The target is the antirepressor protein C-terminal domain-containing protein from the Parcubacteria group.

Target sequence: MDDNLENRVKELEDRVKILEAGLVESVRTTTVIHPDNRVNFLEFLGQKKLDDDVKRTLAIAYWLDYFEKVDSFNVSDIEKYFRLARYAVPKNLNDKLSMNEKNRHVHPHRVKKGGKKSWYITNKGADFVETKLNKSN

Starting nanobody, numbered sequentially along the chain: EVQLVESGGGQVETGGSLRLSCQASGSTSSIKTMAWFRQRPGKEREFVATIVIFGGFATYGSSVKGRFTISRDNAKSTVYLQMNSLKPEDTAVYYCYARMSGSTSWGQGTQVTVSS

Computed backbone of the complex, before any changes:
Amino acid sequence: MDDNLENRVKELEDRVKILEAGLVESVRTTTVIHPDNRVNFLEFLGQKKLDDDVKRTLAIAYWLDYFEKVDSFNVSDIEKYFRLARYAVPKNLNDKLSMNEKNRHVHPHRVKKGGKKSWYITNKGADFVETKLNKSN
Amino acid sequence: EVQLVESGGGQVETGGSLRLSCQASGSTSSIKTMAWFRQRPGKEREFVATIVIFGGFATYGSSVKGRFTISRDNAKSTVYLQMNSLKPEDTAVYYCYARMSGSTSWGQGTQVTVSS
Repeated sequence: MDDNLENRVKELEDRVKILEAGLVESVRTTTVIHPDNRVNFLEFLGQKKLDDDVKRTLAIAYWLDYFEKVDSFNVSDIEKYFRLARYAVPKNLNDKLSMNEKNRHVHPHRVKKGGKKSWYITNKGADFVETKLNKSN
Repeated sequence: EVQLVESGGGQVETGGSLRLSCQASGSTSSIKTMAWFRQRPGKEREFVATIVIFGGFATYGSSVKGRFTISRDNAKSTVYLQMNSLKPEDTAVYYCYARMSGSTSWGQGTQVTVSS
């Protein structure tokens, strides 16, 4: 790819135009989560065996990375998705993230998010969600 | 770096079927997800379907759920979109998309035209 700064600026300008158009449509319909994505999220969770909050936290981290395409997440991001899933939010959600960190399923991100510690899902964590948390088998 | 090439577009009657293919080349082992988007005439690009390459879980836009199926052949680095029960409103340019850690790639698009 050409490293020309002008080309990079034009690409960013085009992306901003797309985001601005999407923002106008979002303001008119919803302000948080697109209805299609919520249905897909709930279907994803329904295929997983999530019998404790450590597993629920990891499944949400997987969803954020793979389908919401975030670079990192913090406790507030996870809490939002607990509420969307209608899971009771544990008193100390950070403990669930710490347990997943201990299991090497998530790793601290170098950059804080919203002034809070943030994480990303590891390849080991993603593999665990994909192969060990399925309801069938 | 990943390159994406779509194929399989064309013209079909309402109620018909088409199968799109998207072949990835380059650093394909780094791909986390692949997806199809479409741009209908006069509209902005919209989500159609996504598949996780190693996990296989797929999600769909509400307007295509139940009619379209996304699938993968990892040995060929190829993703397919089986489009059934096609409607005139499915007429669009269909784009393949790939996401890696920290980067994305888009294909050039393939035209699908569904006639009345």

Every structure and binding outcome here is a computed prediction, not a measurement.

Will T33S+V52P let the binder engage the target more strongly? The binder's T33, in CDR1, rests against target Y66, while V52, in CDR2, meets both Y66 and F67.

Result: No, less strongly, the prediction says. No reliable binding pose emerges. Serine gives up a methyl group and proline constrains the backbone, so either could disturb the fit against these helical aromatics.

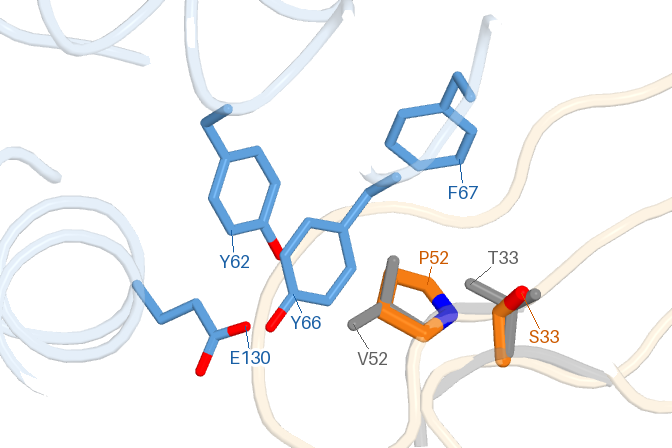
V52P and T33S, overlaid on the earlier pose near target Y66 and F67, with old side chains gray, new ones orange and target residues blue. These views use one predicted model apiece and draw its polar contacts as dashes; some don't hold up in repeat predictions, and the text doesn't count them.

Could V52I+F54I+S101R boost binding? Besides V52, this changes the binder's F54 in CDR2, which grazes target E130, and S101 in CDR3, which has no lasting contact.

Result: No, it likely reduces predicted binding. The complex is too uncertain to read contacts from. Isoleucine may crowd position 52, though any of the mutations could be responsible.

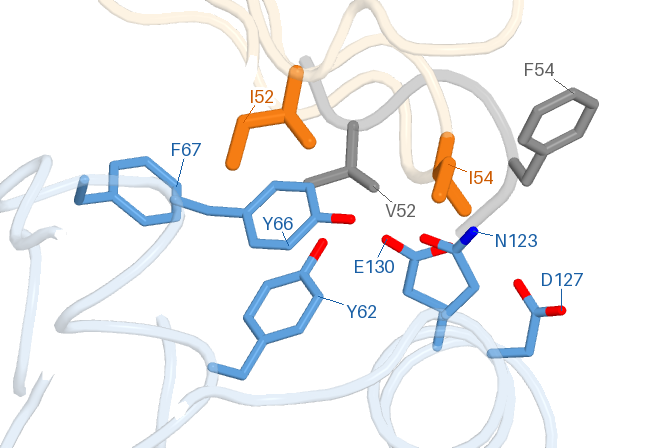
V52I and F54I near target Y66, F67 and E130.

What verdict would you give V52I+R99Y? V52 again grows beside the target's aromatics. The binder's R99, in CDR3, forms a salt bridge with target D65, hydrogen-bonds to its backbone and leans against K69.

Result: Unfavourable; predicted binding goes down. No placement is convincing. Tyrosine cannot supply arginine's positive charge, so losing the salt bridge is a plausible cost.

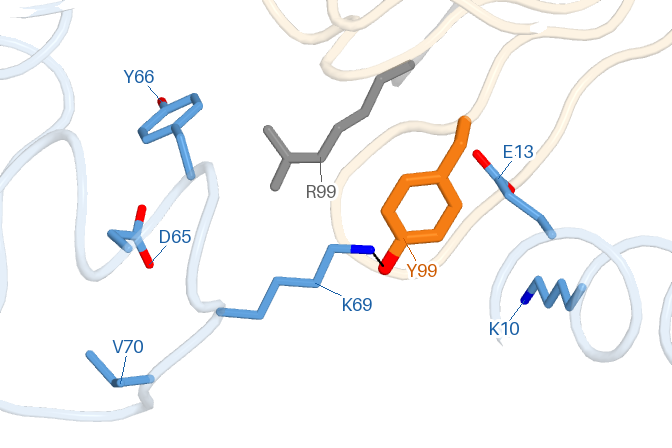
R99Y near target D65, Y66 and K69.

How does V52L+R99N change affinity? The same binder positions change, one facing target Y66 and F67, the other paired with D65.

Result: It probably lowers predicted affinity, again without a dependable pose. Asparagine is neutral and much shorter than arginine, while leucine adds bulk at 52. Their effects cannot be separated.

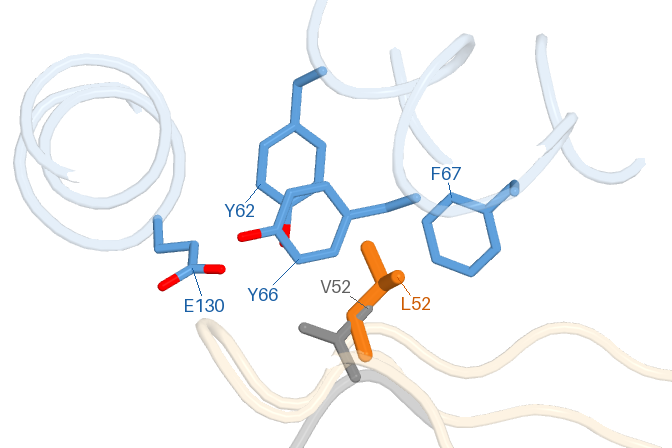
V52L overlaid on the earlier pose near target Y66 and F67.

Does K32R+T50R+F57L weaken the interaction? The binder's K32, in CDR1, forms a salt bridge with target D65 and lies against Y66. In CDR2, T50 touches target F67, and F57 nestles against F44, Q47 and F67.

Result: Yes, it weakens the predicted interaction, leaving the pose unresolved. K32R keeps its charge, but T50R puts a long, charged chain beside a hydrophobic ring and F57L removes an aromatic face. Those seem the likelier costs.

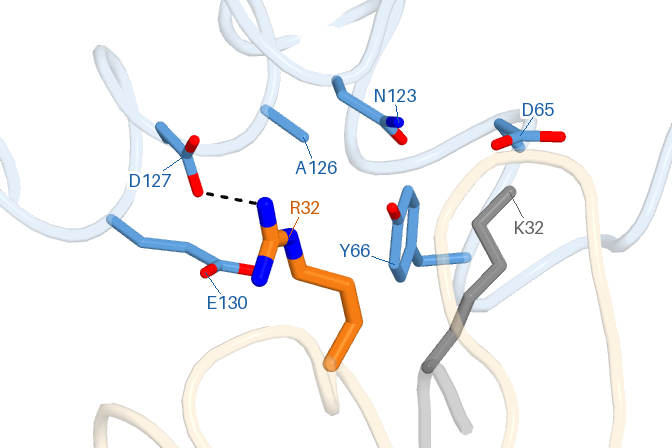
K32R near target D65, Y66 and N123.

Is T33V+G55L+F57M a stronger or weaker binder than the running best, still the starting design? The binder's T33 meets target Y66, G55 in CDR2 brushes E130, and F57 lies against F44, Q47 and F67.

Result: Weaker, by prediction, with no trustworthy pose. Flexible methionine may be a poor substitute for a flat ring, and replacing glycine could restrict the loop's shape.

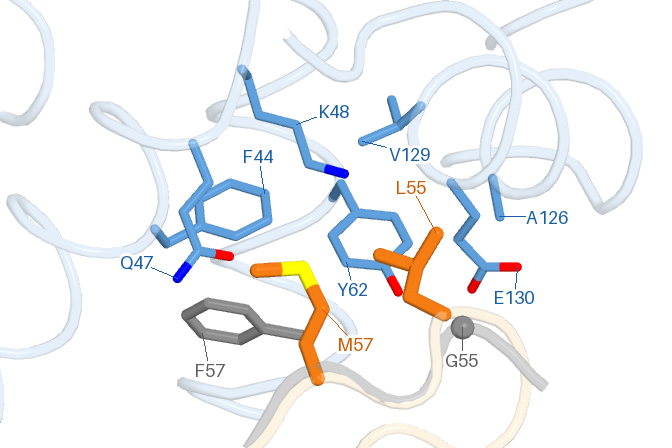
F57M and G55L overlaid on the earlier pose near target F44, Q47 and E130.

Will K32L+T59K let the binder engage the target more strongly? Binder K32 pairs with target D65, and T59, in CDR2, is tucked against target N40, W63 and F67.

Result: No, it is expected to bind less strongly, and its position on the target is uncertain. The variant removes a charge beside an acid and adds one beside aromatic rings, and both changes could hurt.

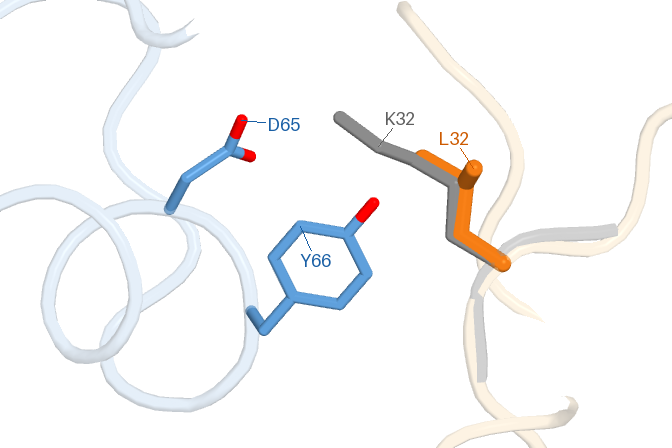
K32L overlaid on the earlier pose near target D65 and Y66.

Could F54N+F57L+T59R boost binding? All sit in the binder's CDR2: F54 at the edge of target E130, and F57 and T59 on the patch around F44, W63 and F67.

Result: No, modelled binding likely drops, and no clear pose forms. The patch may miss the ring at 57 or lack room for arginine at 59.

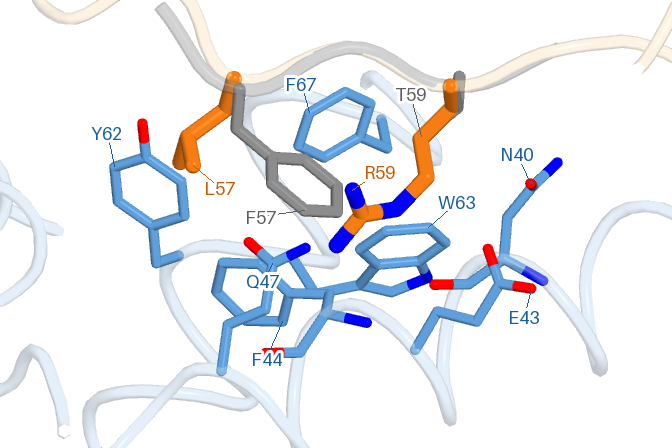
F57L and T59R overlaid on the earlier pose near target F44, W63 and F67.

What verdict would you give F54I+F57N+T59L? These are the same binder positions, with F54 skimming target E130 and both F57 and T59 touching F67.

Result: Unfavourable; computed binding goes down, with no credible pose. Small, polar asparagine would cover the target's aromatics poorly. Every replacement of F57 so far has lost, though always alongside other mutations.

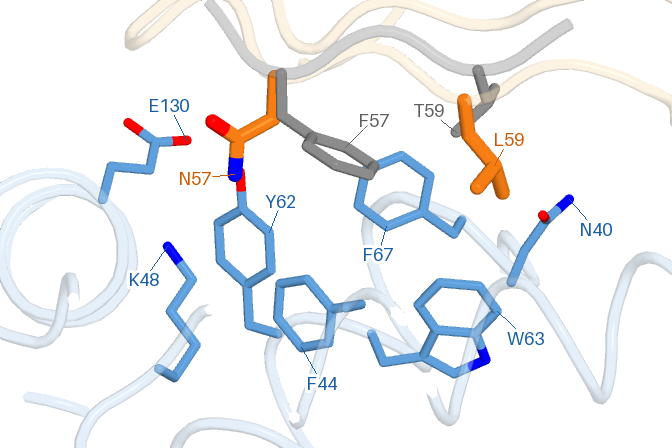
F57N and T59L near target F44, W63 and F67.

How does T28I+V52A+S101R change affinity? The binder's T28, in CDR1, and S101 make no steady contact, while V52 presses against target Y66 and F67.

Result: It probably raises predicted affinity, by a large margin, and this becomes the running best. R101 forms a salt bridge with target D65, lies against Y120 and hydrogen-bonds to the backbone of I121. A52 only brushes Y62, Y66, F67 and E130, and I28 stays uninvolved. Binder T50 also gains a hydrogen bond to target K69, and F57 reaches E43.

S101R appeared earlier in a losing variant with V52I, so it does not guarantee a gain. Perhaps the smaller alanine lets the binder settle where arginine can reach its partners, but no variant isolates either mutation.

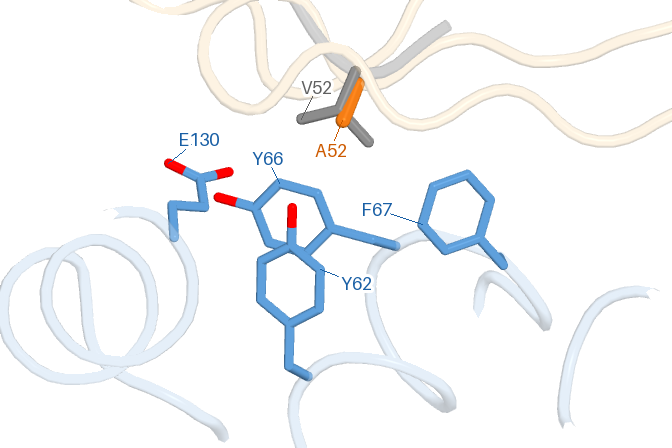
V52A near target Y62, Y66, F67 and E130.

Does A52V+F54W+R101Q weaken the interaction? In the new running best, A52 lightly meets the target's aromatics, F54 grazes E130, and R101 engages D65, Y120 and I121.

Result: Yes, the predicted interaction weakens greatly, and the pose becomes unreliable. Restoring valine and removing the charge at 101 may undo the previous gain, while tryptophan adds bulk of its own.

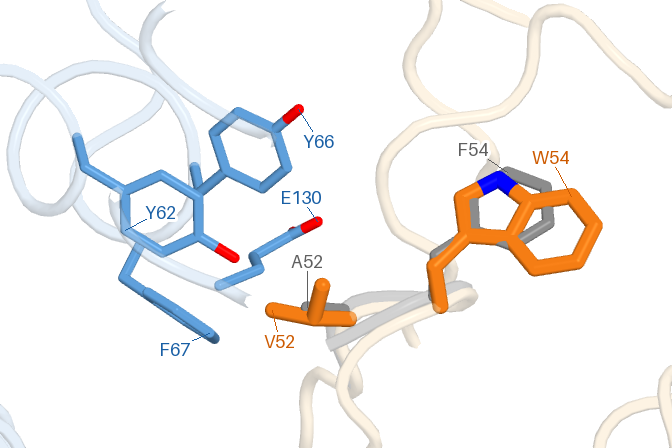
A52V and F54W overlaid on the earlier pose near target Y66, F67 and E130.

Is T33R+Y97L stronger or weaker than the running best? Binder T33 rests against target Y66, and Y97, in CDR3, lies along K69.

Result: Much weaker, as modelled, with no settled pose. Arginine may not fit threonine's space, and leucine lacks the broad ring that can support a lysine side chain.

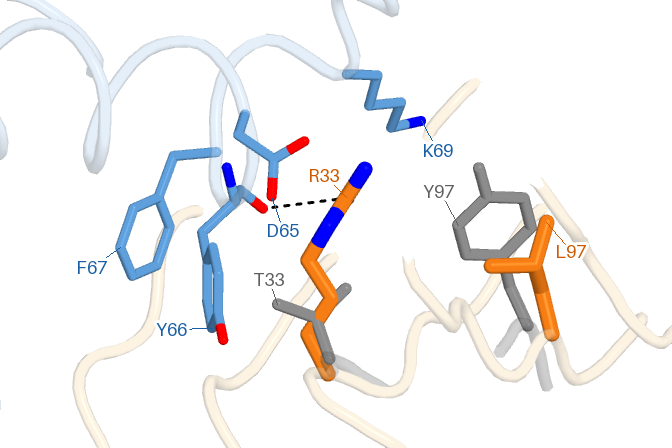
T33R and Y97L near target Y66 and K69.

Will T33S+A52P let the binder engage the target more strongly? Both binder residues face target Y66, with A52 also lightly touching Y62, F67 and E130.

Result: No, far less strongly in the prediction, and no firm pose appears. Serine and proline at these positions have now lost on two backgrounds. Proline's backbone constraint is a reasonable suspect, but it is never tested without T33S.

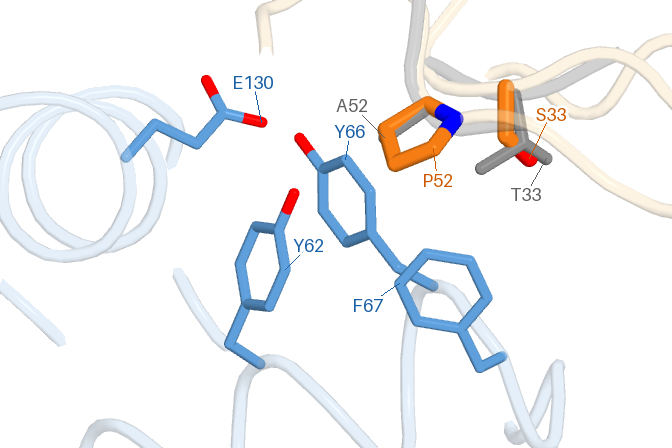
A52P and T33S overlaid on the earlier pose near target Y66 and F67.

Could K32R+F57Y+T59I boost binding? Binder K32 engages target D65 and Y66. F57 covers target E43, F44, Q47, W63 and F67, and T59 meets N40, W63 and F67.

Result: No, it likely reduces predicted binding sharply. R32 keeps lysine's contacts and adds hydrogen bonds to target Y66, N123 and the I121 backbone. I59 keeps threonine's partners, but Y57 loses E43 and W63. The pose shifts, and hydrogen bonds disappear from binder T50 to target K69, S62 to D36, and R99 to the K69 backbone. The added hydroxyl at 57 or the bulk at 59 may push the binder out of place.

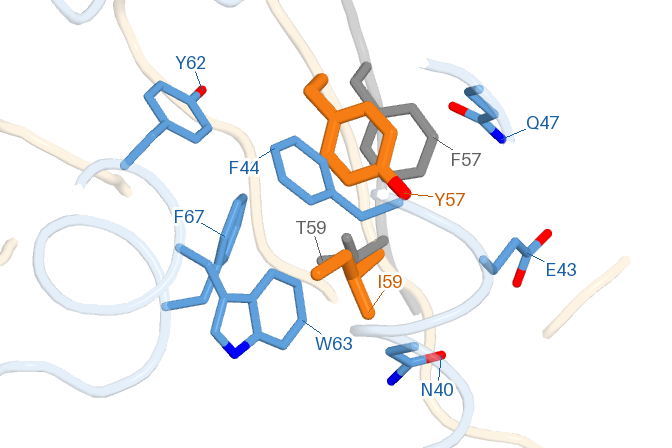
F57Y and T59I near target E43, F44, W63 and F67.

What verdict would you give T33A+Y97A+R101L? The binder's T33 touches target Y66, Y97 supports K69, and R101 reaches D65, Y120 and I121.

Result: Unfavourable; predicted binding goes down steeply, with no believable pose. The alanines strip away contact surface, and leucine can offer neither arginine's charge nor its side-chain hydrogen bonds. Any of these losses could matter.

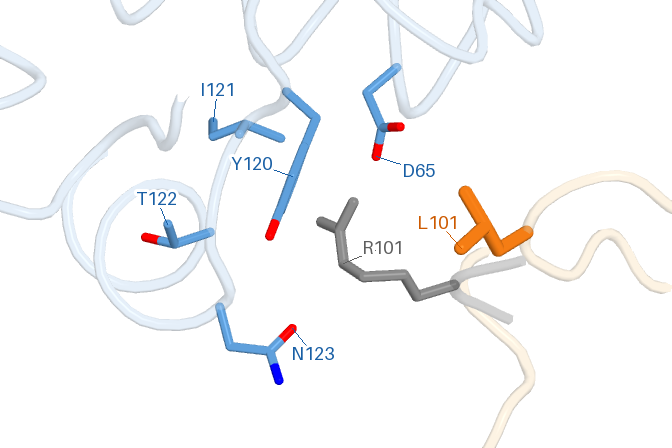
R101L near target D65, Y120 and I121.

How does K32R+F54L change affinity? Binder K32 holds target D65 and lies against Y66, while F54 makes only glancing contact with E130.

Result: It probably raises predicted affinity, and both mutations are carried forward. The pose shifts. R32 keeps D65 and Y66 and adds hydrogen bonds to target N123 and the I121 backbone, while L54 still just grazes E130. Arginine's reach and extra hydrogen-bond donors offer a plausible explanation, although F54L may contribute. The earlier losses with K32R therefore probably reflect its companions, at 50, 57 or 59.

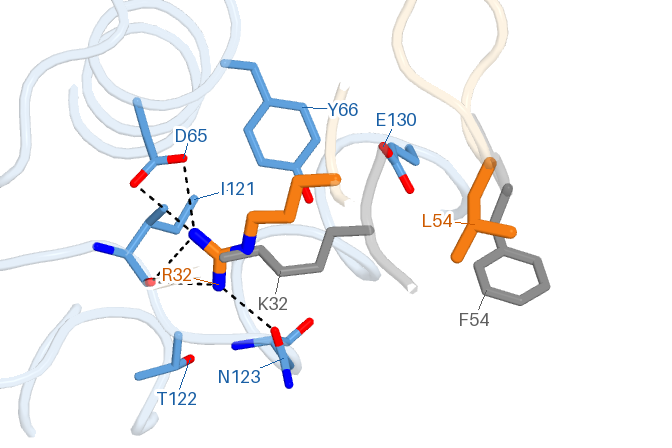
K32R and F54L near target D65, I121, N123 and E130.

Does R32M+T59I weaken the interaction? Binder R32 links target D65, Y66, I121 and N123, and T59 sits against N40, W63 and F67.

Result: Yes, it weakens the predicted interaction. M32 retains only Y66, while I59 keeps the same partners. As the pose shifts, binder R101 regains a salt bridge with D65 that is absent in the running best. However, binder F37 and T50 lose target K69, and A52 loses Y66. The missing polar contacts at 32 are a likely cost, but T59I has now appeared in two shifted, losing variants.

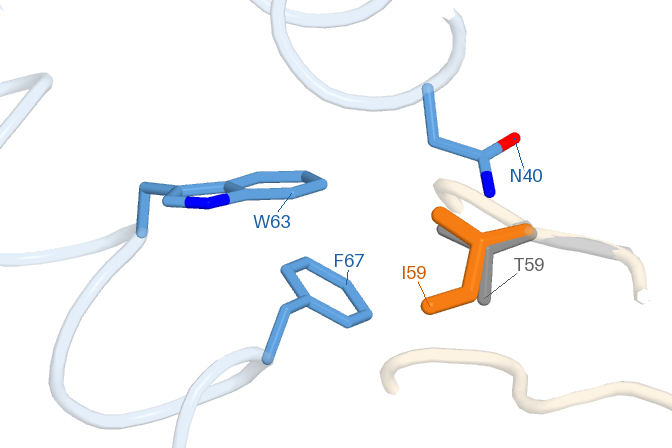
T59I near target N40, W63 and F67, with the old binder overlaid on the new pose.

The best design overall carries T28I+K32R+V52A+F54L+S101R. It is predicted to bind far better than the start, with a confidently modelled interface.

Final sequence: EVQLVESGGGQVETGGSLRLSCQASGSISSIRTMAWFRQRPGKEREFVATIAILGGFATYGSSVKGRFTISRDNAKSTVYLQMNSLKPEDTAVYYCYARMRGSTSWGQGTQVTVSS

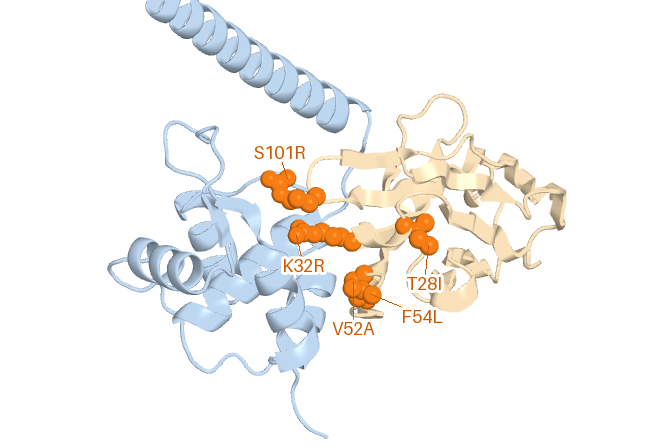
The final complex, with the target pale blue, the binder pale orange and side chains that differ from the start as orange spheres.

What does this target want from a binder? Since mutations always come in groups, the preferences are inferred. The predictions favour positive charge around target D65: binder R32 and R99 both form salt bridges there, with R32 also reaching I121 and N123, and R99 reaching D71 and the nearby backbone. Arginine is also favoured at 101, where it lies against target Y120.

On the target's helical aromatic patch of F44, W63, Y66 and F67, the predictions favour phenylalanine at binder position 57, alanine at 52 and compact threonines at 33, 50 and 59. Binder Y97 supplies a ring beside target K69, which T50 also hydrogen-bonds. The framework helps too: F37, E44, F47 and W106 meet the target loop containing V32, I33 and P35, Y60 hydrogen-bonds to N40, and K65 pairs with E43. The contacts show no clear role for binder I28 or L54.

The predictions argue against neutral residues at 32, 99 or 101, proline or larger side chains at 52, long charged chains at 33, 50 or 59, and replacing F57 or Y97, even when the swap is as conservative as F57Y.